# Tuning an antibody Fv against a LuxR-type HTH protein

The target is an HTH luxR-type domain-containing protein from Hyphomonadaceae: MSAELQYDMNLSSRELDVLHWMAQGRSNAGIADMLDLSQETVGTYVKRIFAKLDVFDRTSAVMKGVMRGLVIASDPNVEAAAQQRRARSKRA

The starting Fv, numbered sequentially along each chain: VH: EVQLQQSGTVLARPGASVKMSCEASGYIFTRYPMHWLKKRPGQGLEWIGTIYPGDGEASYNQRFKGKAKLTAVTSTSTAYMELSSLTNEDSAVYYCTRRMVGEPGSYALDYWGQGTTLTVSS VL: DIQMTQTTSSLSASLGDRVTISCRASQDIEKYLTWYQQKPDGTVKLLIYYANKLQSGVPSRFSGSGSGTDYSLTISNLEQEDVANYFCQQTYDSPYTFGGGTKLEIK

Predicted structure:
């Protein structure tokens, strides 16, 4: 990671709102309706979320979001997988 | 009942390092981000950074990169902040706080530790 | 960084009064604005998030309003327990920043 990527990787509140609805299984069109935004604007937020979480797809974004306690997923299998990953985390 | 219990007052010399703690209880430690904040007299609070106990990663305000190091130990539900190369500007009260999770728009800090006072004497 | 300004640093009012505390952001923060209460004993309580949403367990005499750069916390029917420091926080973008606070005193 370059130095500029290490200083602030926190999601903005708008990005967290988008990630929340991603975690509820909504498409970009559904998210746009929920937030009264264009699909293009939602797509921009989704790409920023991927960059900030260092992931490449929606499934990975939702999983990392749930793991970090940023969002709660509607799918109980995602929540269970996140809990299993938390339990295996190596922290001093 | 959710509680964040911070370690006691620290007196330090310039150039030293200190490590302070924040012990969480009453909730699942790994499910919530934790922020660390700095409060100097006559100034507003400053966000130092966030520790994510769920995967052990941290992110930092650029102003504190290299000054602060955030870690978490999940087996004891305890977060730590280490401050290095101390100067008089580091004399402050430091808070740990839990960030809410669940609903859109709710990115607030719902539980706060009591604060740890650090005094760096020159 | 987004600056948060509370121009009134202290405020005195009587029991039963209505007071309004202001917070201004240096740019549009799209209602991602939070209000906190810090009691004299140092404990901090979340009051309002997303500019106007009342946190669970907070009395309805507290309300929030505003959009863009200008936000307000209103306290109706002041009670002795409302003696506290009130400060705002933006969560629109990192680094998250706070207002300097407004101390409320009951005379």
């Amino acid at each position: 990671m370059s130095a500029e990527l290490q200083y602030d990787m926190n999601l903005s509140s708008r990005e967290l709102d988008v990630l929340h609805w991603m975690a509820q299984g909504r498409s970009n069109a559904g998210i746009a309706d929920m937030l009264d935004l264009s699909q293009e604007t939602v797509g921009t937020y989704v790409k920023r979320i991927f960059a900030k979480l260092d992931v490449f797809d929606r499934t990975s974004a939702v999983m990392k979001g749930v793991m970090r306690g940023l969002v709660i997923a509607s799918d109980p299998n995602v929540e269970a997988a996140a809990q299993q990953r938390r339990a295996r985390s190596k922290r001093a | 009942e959710v509680q964040l219990q911070q370690s006691g007052t620290v007196l330090a010399r310039p150039g030293a390092s200190v490590k302070m703690s924040c012990e969480a209880s009453g909730y699942i430690f790994t499910r919530y981000p934790m922020h660390w904040l700095k409060k100097r007299p006559g100034q507003g609070l400053e966000w130092i950074g966030t520790i994510y106990p769920g995967d052990g990663e941290a992110s930092y305000n650029q102003r504190f990169k290299g000054k602060a190091k955030l870690t978490a130990v999940t087996s004891t539900s305890t977060a730590y902040m280490e401050l290095s190369s101390l100067t008089n500007e580091d004399s402050a009260v430091y808070y740990c706080t839990r960030r809410m999770v669940g609903e859109p728009g709710s990115y607030a800090l719902d539980y706060w530790g009591q604060g740890t006072t650090l005094t760096v004497s020159s | 960084d987004i600056q948060m300004t509370q121009t009134t640093s202290s405020l005195s009012a009587s029991l039963g009064d209505r007071v309004t505390i202001s917070c201004r952001a240096s740019q549009d923060i799209e209602k991602y604005l939070t209000w906190y209460q810090q009691k004299p004993d140092g404990t901090v309580k979340l009051l309002i998030y997303y500019a106007n949403k009342l946190q669970s367990g907070v009395p309805s005499r507290f309300s929030g309003s505003g959009s863009g750069t200008d936000y307000s916390l209103t306290i109706s029917n002041l009670e002795q327990e409302d003696v506290a420091n009130y400060f705002c926080q933006q969560t629109y973008d990192s680094p998250y920043t706070f207002g300097g606070g407004t101390k409320l005193e009951i005379k």

Every structure and effect below comes from computational prediction, with nothing measured in the lab.

## 1. VH Val101Ile, VL Thr91Asn

VH Val101, in CDR-H3, rests on target Gly69, Leu70 and Val71, while VL Thr91, in CDR-L3, hydrogen bonds to target Ser13 through backbone and side chain. The predicted outcome for binding is no change, so the starting design remains the template.

VH Ile101 shifts to target Ile72, and VL Asn91 keeps just a backbone bond to Ser13, suggesting some latitude at both sites.

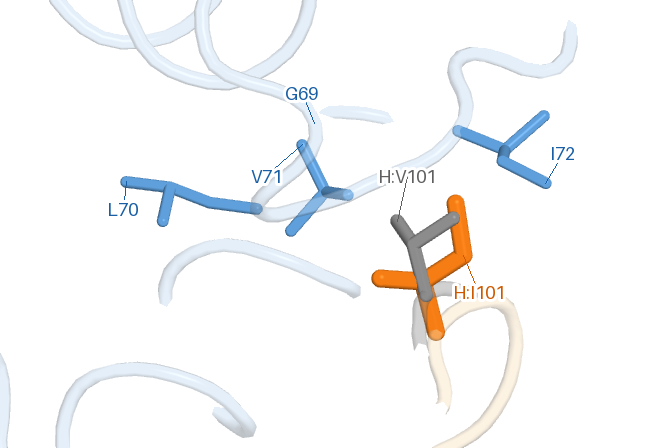
VH Val101Ile beside target Gly69 to Ile72, with the old side chain gray, the new one orange and target residues blue. Throughout, dashed lines are the polar contacts of just the one model drawn; a bond that most other predictions lack is treated as absent in the text.

## 2. VH Tyr52Lys/Tyr107Met

VH Tyr52, in CDR-H2, hydrogen bonds to target Asn10 and lies against Arg68 and Leu70. VH Tyr107, in CDR-H3, covers target Ser13, Leu16 and Asp17, bonding to the last. Carrying these swaps, the binder is predicted to attach far less firmly, and both are dropped.

The model cannot place this variant reliably, so there are no new contacts to read. Losing both rings and putting a positive charge near target Arg68 are plausible causes.

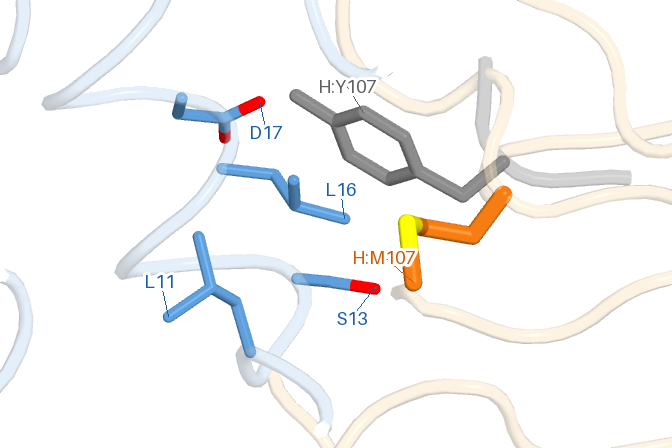
VH Tyr107Met laid onto the template's pose, with target Leu11, Ser13, Leu16 and Asp17.

## 3. VH Tyr107Asn, VL Thr91Leu

Both original residues touch target Ser13, and VH Tyr107 also reaches Leu16 and Asp17. Binding-wise, the modelled variant is essentially unchanged, and the template stays.

VH Asn107 hydrogen bonds to target Ser13 and still touches Leu16. VL Leu91 keeps the backbone bond, which needs no particular side chain. Here the VH 107 ring appears dispensable.

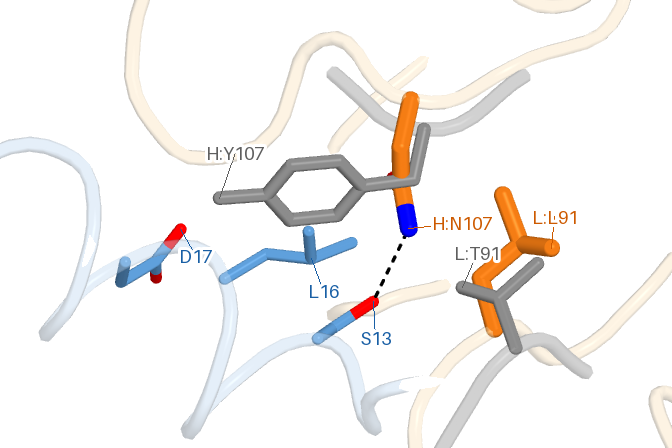
VH Tyr107Asn and VL Thr91Leu with target Ser13, Leu16 and Asp17.

## 4. VH Tyr52Thr, VL Ser94Pro

VH Tyr52 spans target Asn10, Arg68 and Leu70, and VL Ser94, in CDR-L3, hydrogen bonds to target Asp8. The pair seems to hurt predicted binding and is discarded.

VH Thr52 retains only target Arg68, while VL Pro94 merely grazes Asp8, Asn10 and Ser12. Threonine is probably too short to bridge the site, and proline has no hydrogen bond donor; either could matter.

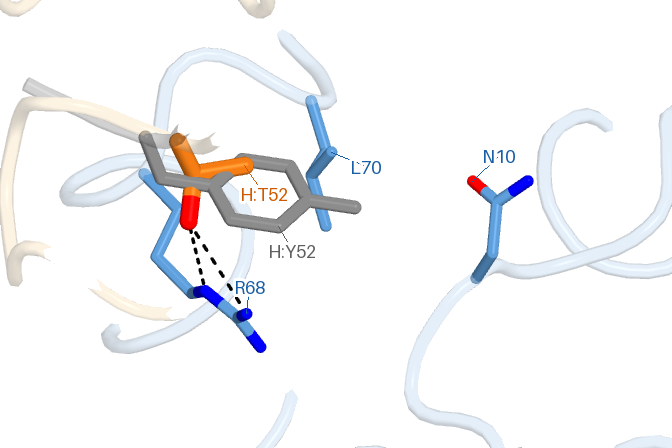
VH Tyr52Thr with target Asn10, Arg68 and Leu70.

## 5. VH Val101Leu, VL Tyr96Trp

VH Val101 sits on target Gly69 to Val71. VL Tyr96, in CDR-L3, leans on target Asn10 and bonds to the Leu11 backbone. The computed outcome is an improvement, and this becomes the template.

VH Leu101 covers the whole target stretch from Gly69 to Ile72, as suits a longer aliphatic side chain on a greasy loop. VL Trp96 stays against Asn10 but gives up the hydrogen bond. Broader nonpolar contact may explain the gain, though the swaps cannot be separated.

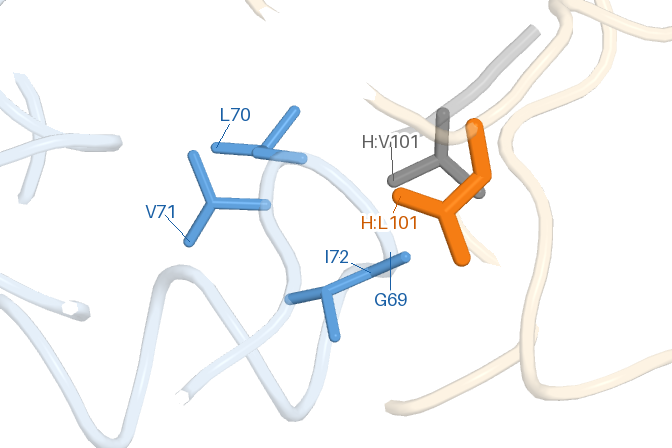
VH Val101Leu with target Gly69, Leu70, Val71 and Ile72.

## 6. VH Arg31Lys/Gly105Pro

In this template VH Arg31, in CDR-H1, forms a salt bridge with target Glu79 but crowds the like-charged Arg86. VH Gly105, in CDR-H3, makes a backbone bond to target Asp17. The variant is expected to attach more firmly, and both swaps are carried forward.

VH Lys31 still touches target Arg86, without the salt bridge or the close approach of charges. VH Pro105 nestles against target Leu16, His20 and Val71. The loop resettles, with VH Pro104 losing its contacts and VH Glu103 meeting target His20 and Ile72. Less repulsion, a stiffer loop and new hydrophobic contact could all contribute.

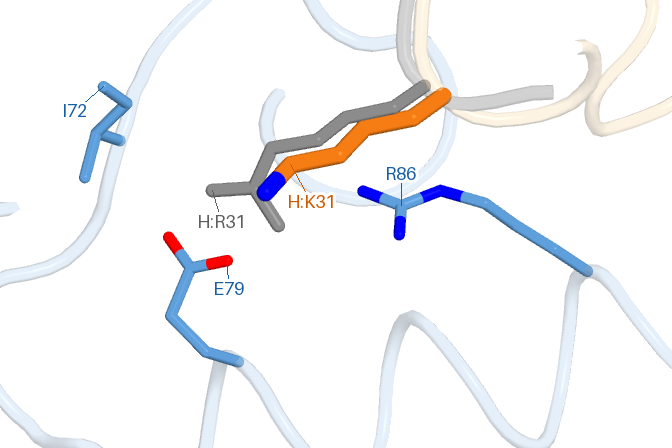
VH Arg31Lys with target Ile72, Glu79 and Arg86.

## 7. VH Asp55Lys/Tyr107Met

VH Asp55, in CDR-H2, touches target Met67 and forms a salt bridge with Arg68. VH Tyr107 now lies on target Leu11 and Leu16, bonding to the Leu11 backbone. Predicted binding is severely impaired, and the template stands.

VH Lys55 only skims target Met67 and Ser89, and VH Met107 keeps Leu16 alone. Reversing the charge facing Arg68 is an obvious suspect, but the lost backbone bond may count too.

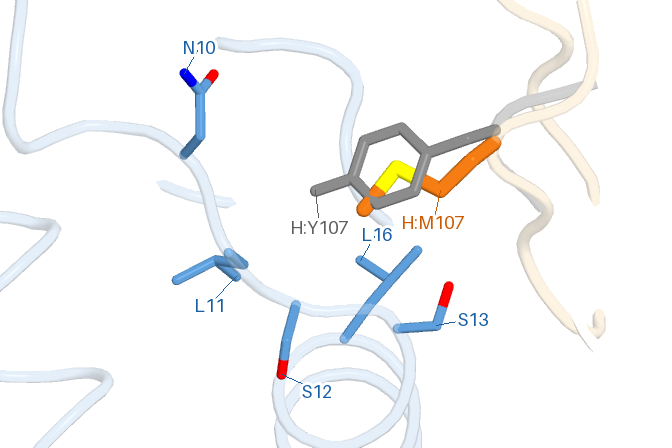
VH Tyr107Met with target Asn10 to Ser13 and Leu16.

## 8. VH Gly102Asn, VL Ser94Gly

VH Gly102, in CDR-H3, just brushes target Ile72, and VL Ser94 bonds to target Asp8. These swaps seem not to matter for predicted binding, and neither is kept.

VH Asn102 remains peripheral, while VL Gly94 has no consistent partner. The serine's bond to Asp8 therefore looks inexpensive to lose.

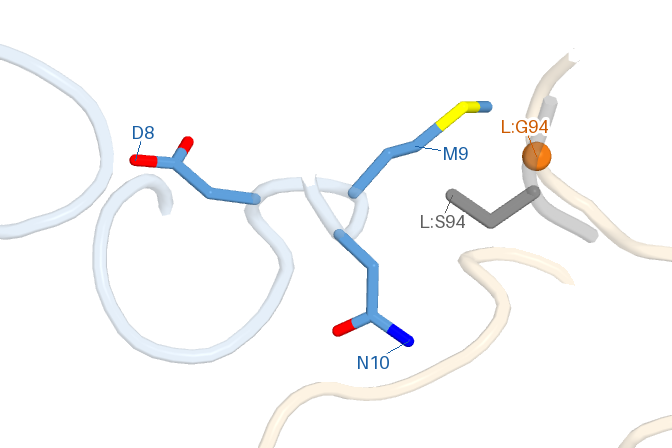
VL Ser94Gly with target Asp8, Met9 and Asn10.

## 9. VH Lys31Tyr/Tyr52Trp

VH Lys31 lies against target Arg86, and VH Tyr52 links target Asn10 and Arg68. The modelled outcome is a steep decline, leaving the template in place.

VH Tyr31 adds a hydrogen bond to target Gln83. VH Trp52 touches both Asn10 and Arg68, but neither it nor VH Ser59 now bonds to Asn10. An aromatic ring alone may be insufficient here, although the swap at VH 31 could share the blame.

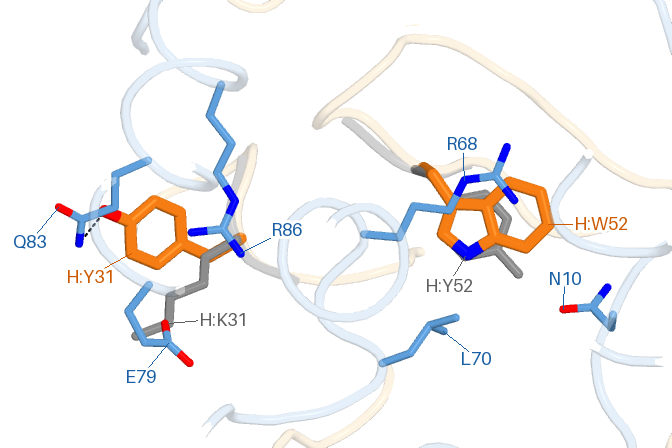
VH Lys31Tyr/Tyr52Trp with target Asn10, Arg68, Leu70, Glu79, Gln83 and Arg86.

## 10. VH Glu103Asp, VL Tyr32His

VH Glu103 contacts target His20 and Ile72. VL Tyr32, in CDR-L1, rests on target Ser13 and bonds to Asp17. The binder is predicted to attach with about equal firmness, so the template is retained.

VH Asp103 hydrogen bonds to target His20, VL His32 keeps Ser13 but loses Asp17, and VL Tyr92 gains a backbone bond to Ser13. Gains and losses may simply cancel.

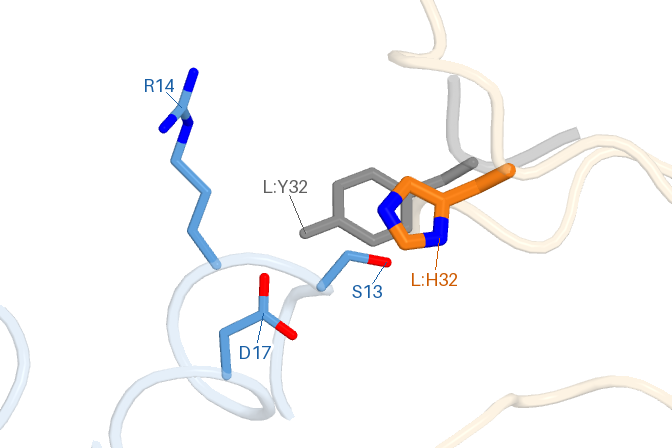
VL Tyr32His with target Ser13, Arg14 and Asp17.

## 11. VH Arg99Gln, VL Ser94Asp

VH Arg99, in CDR-H3, bonds to the backbone of target Gly69 and Leu70, and VL Ser94 to target Asp8. Binding-wise, the computed variant is improved and takes over as the template.

VH Gln99 hardly reaches its old partners. VL Asp94 lies on target Met9 and bonds to both backbone and side chain of Asn10, while framework VH Lys65 gains a salt bridge with target Asp8. This richer polar network may be responsible, but so might removing a positive charge near the target's Arg68 region.

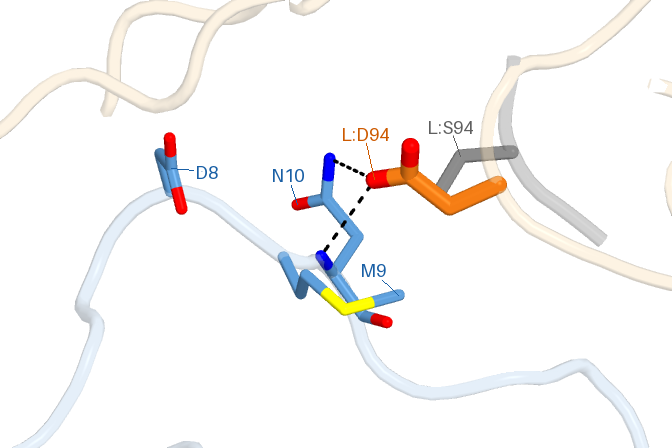
VL Ser94Asp with target Asp8, Met9 and Asn10.

## 12. VH Pro105Met/Tyr107Lys

VH Pro105 fits against target Leu16, His20 and Val71, beside VH Tyr107 on target Leu11 and Leu16. The pair seems to hurt predicted binding badly and is set aside.

VH Met105 trades that fit for a backbone bond to target Asp17, and VH Glu103 loses its contacts. VH Lys107 preserves the Leu11 backbone bond but no longer lies against that residue. Disrupted CDR-H3 packing is a likely explanation.

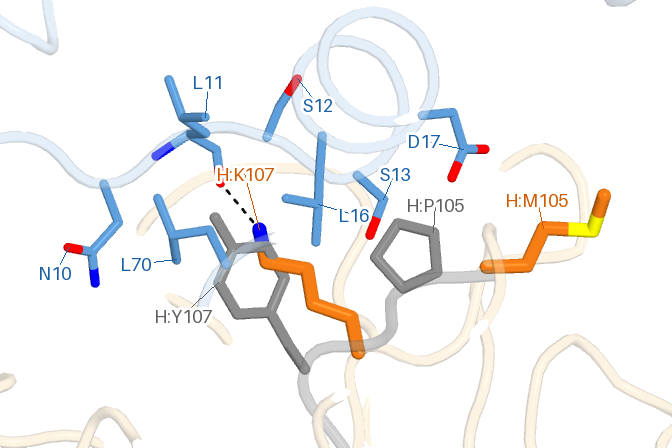
VH Pro105Met/Tyr107Lys with target Asn10 to Ser13, Leu16, Asp17 and Leu70.

## 13. VH Tyr52Ser/Tyr107Lys

VH Tyr52 bonds to target Asn10 and touches Arg68, while VH Tyr107 engages target Leu11 and Leu16. The expected outcome is a decline, and the template holds.

VH Ser52 touches target Met9 and Arg68 without bonding to Asn10, and VH Lys107 again keeps the backbone bond. The VH Lys65 salt bridge disappears, and VL Asp94 ends up near the like-charged target Asp8. The surrounding network appears to loosen, through either swap or both.

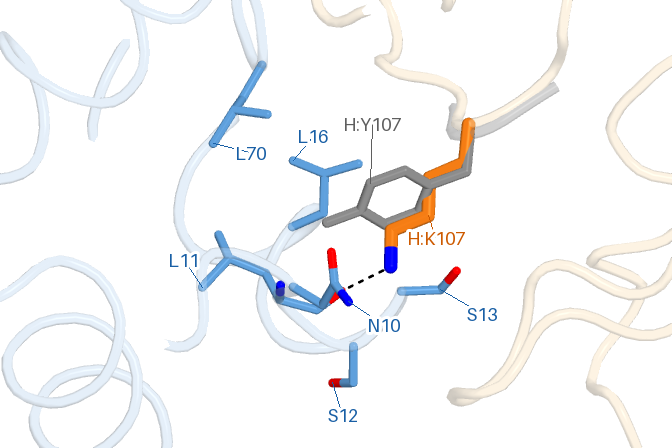
VH Tyr107Lys with target Asn10 to Ser13, Leu16 and Leu70.

## 14. VH Pro33Lys, VL Tyr32Phe

VH Pro33, in CDR-H1, sits against target Arg68 and Gly69, and VL Tyr32 touches target Ser13 and bonds to Asp17. This variant is predicted to attach much less firmly and is not adopted.

VH Lys33 bonds to the target Arg68 backbone, but VH Tyr52 loses Asn10, and VH Thr30 and Lys31 leave Arg86. VL Phe32 touches target Ser13 and Arg14 and cannot bond to Asp17. Since step 10 tolerated losing that bond, suspicion leans toward the long, charged lysine.

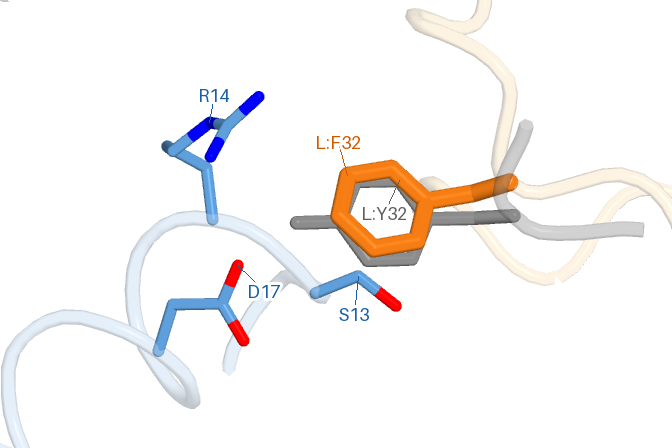
VL Tyr32Phe with target Ser13, Arg14 and Asp17.

## 15. VH Thr30Glu, VL Asp94Ser

VH Thr30, in CDR-H1, touches target Arg86, and VL Asp94 engages target Met9 and Asn10. Modelled binding is effectively unchanged, so the template stays.

VH Glu30 keeps target Arg86, bonds to Gln83 and forms a salt bridge with Lys90. VL Ser94 returns to target Asp8, and the VH Lys65 bridge goes. Either the glutamate offsets that loss, or VL Asp94 contributed little in step 11.

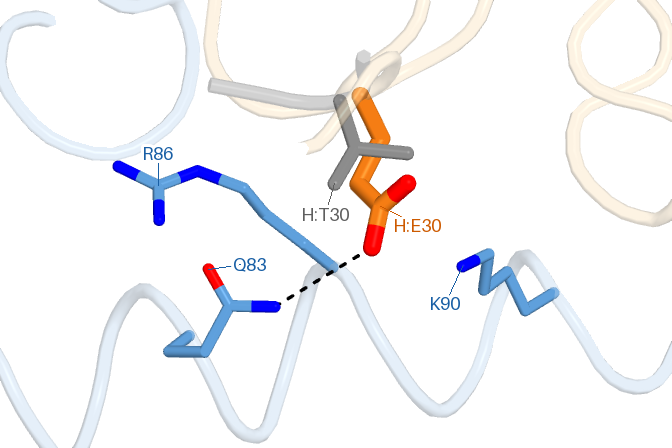
VH Thr30Glu with target Gln83, Arg86 and Lys90.

## 16. VH Tyr52Arg/Glu57Asp

VH Tyr52 bridges target Asn10 and Arg68, whereas its CDR-H2 neighbour VH Glu57 only skirts Arg68. These swaps seem to hurt predicted binding severely, and both are rejected.

No dependable bound structure emerges. As with lysine in step 2, a positive charge at VH 52 probably suits target Arg68 poorly, though the shortened acid is not tested alone.

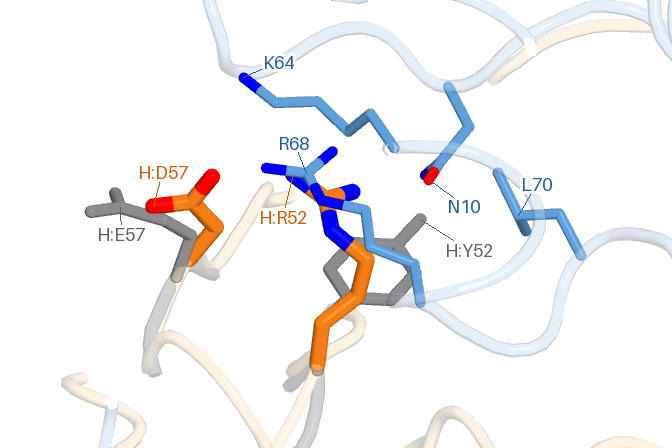
VH Tyr52Arg/Glu57Asp laid onto the template's pose, with target Asn10, Lys64, Arg68 and Leu70.

## 17. VH Pro53Gln/Gly54Ser

In CDR-H2, VH Pro53 lightly touches target Ser89, and the VH Gly54 backbone bonds to it. The predicted outcome is no real change, and the template is kept.

VH Gln53 remains marginal. VH Ser54 preserves the Ser89 bond and adds one to the target Met67 backbone, while VH Asp55 loses some contact with Arg68, perhaps an even exchange.

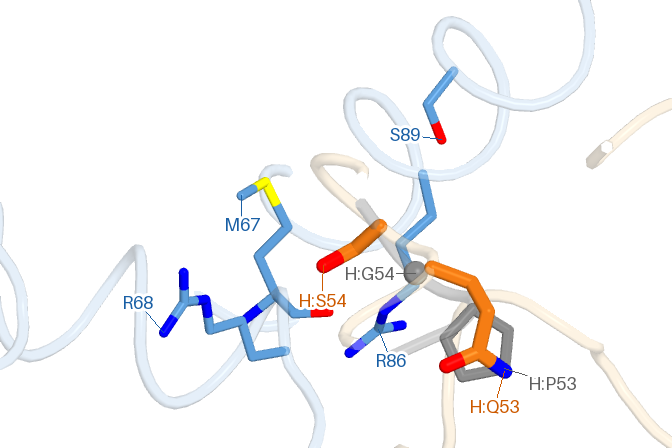
VH Pro53Gln/Gly54Ser with target Met67, Arg68, Arg86 and Ser89.

## The resulting design

The best design is the template from step 11, carrying VH Arg31Lys/Arg99Gln/Val101Leu/Gly105Pro and VL Ser94Asp/Tyr96Trp. It is predicted to bind far better than the start, with a confidently modelled interface.

Its sequence: VH: EVQLQQSGTVLARPGASVKMSCEASGYIFTKYPMHWLKKRPGQGLEWIGTIYPGDGEASYNQRFKGKAKLTAVTSTSTAYMELSSLTNEDSAVYYCTRQMLGEPPSYALDYWGQGTTLTVSS VL: DIQMTQTTSSLSASLGDRVTISCRASQDIEKYLTWYQQKPDGTVKLLIYYANKLQSGVPSRFSGSGSGTDYSLTISNLEQEDVANYFCQQTYDDPWTFGGGTKLEIK

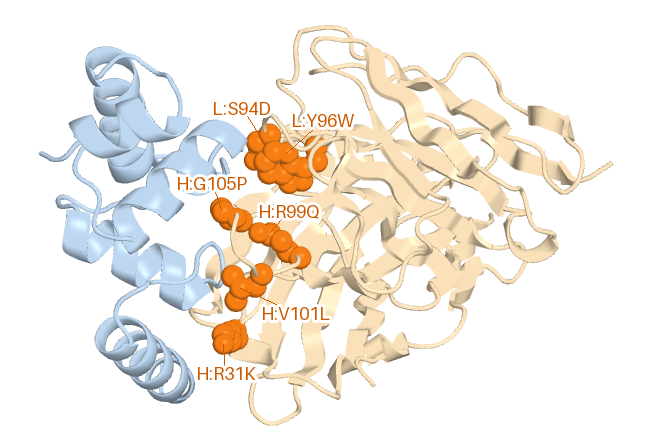
The final complex, with the target pale blue, the binder pale orange and side chains that differ from the start as orange spheres.

## What this target wants

All swaps came in pairs, so individual preferences are inferences. The predictions favor tyrosine at VH 52, bridging target Asn10 and Arg68; every variant replacing it fared worse. Nearby, they favor an acid at VH 55 and compact proline at VH 33. Avoid positive charges at all three positions.

The target's nonpolar surface at Leu16, Val71 and Ile72 suits leucine at VH 101 and proline at VH 105. Tyrosine is the safest choice at VH 107, against target Leu11 and Leu16: asparagine was tolerated early, but methionine and lysine appeared only in declining variants.

Around target Asp8 to Asn10, the favored design pairs hydrogen bonding from VH Ser59 and VL Asp94 with the VH Lys65 salt bridge and the VL Trp96 ring, though the aspartate may be replaceable. It also has lysine rather than arginine at VH 31, beside target Arg86, and neutral glutamine at VH 99. VH 53, 54 and 102 and VL 91 look more forgiving, and extra hydrogen bonds alone do not reliably improve the prediction.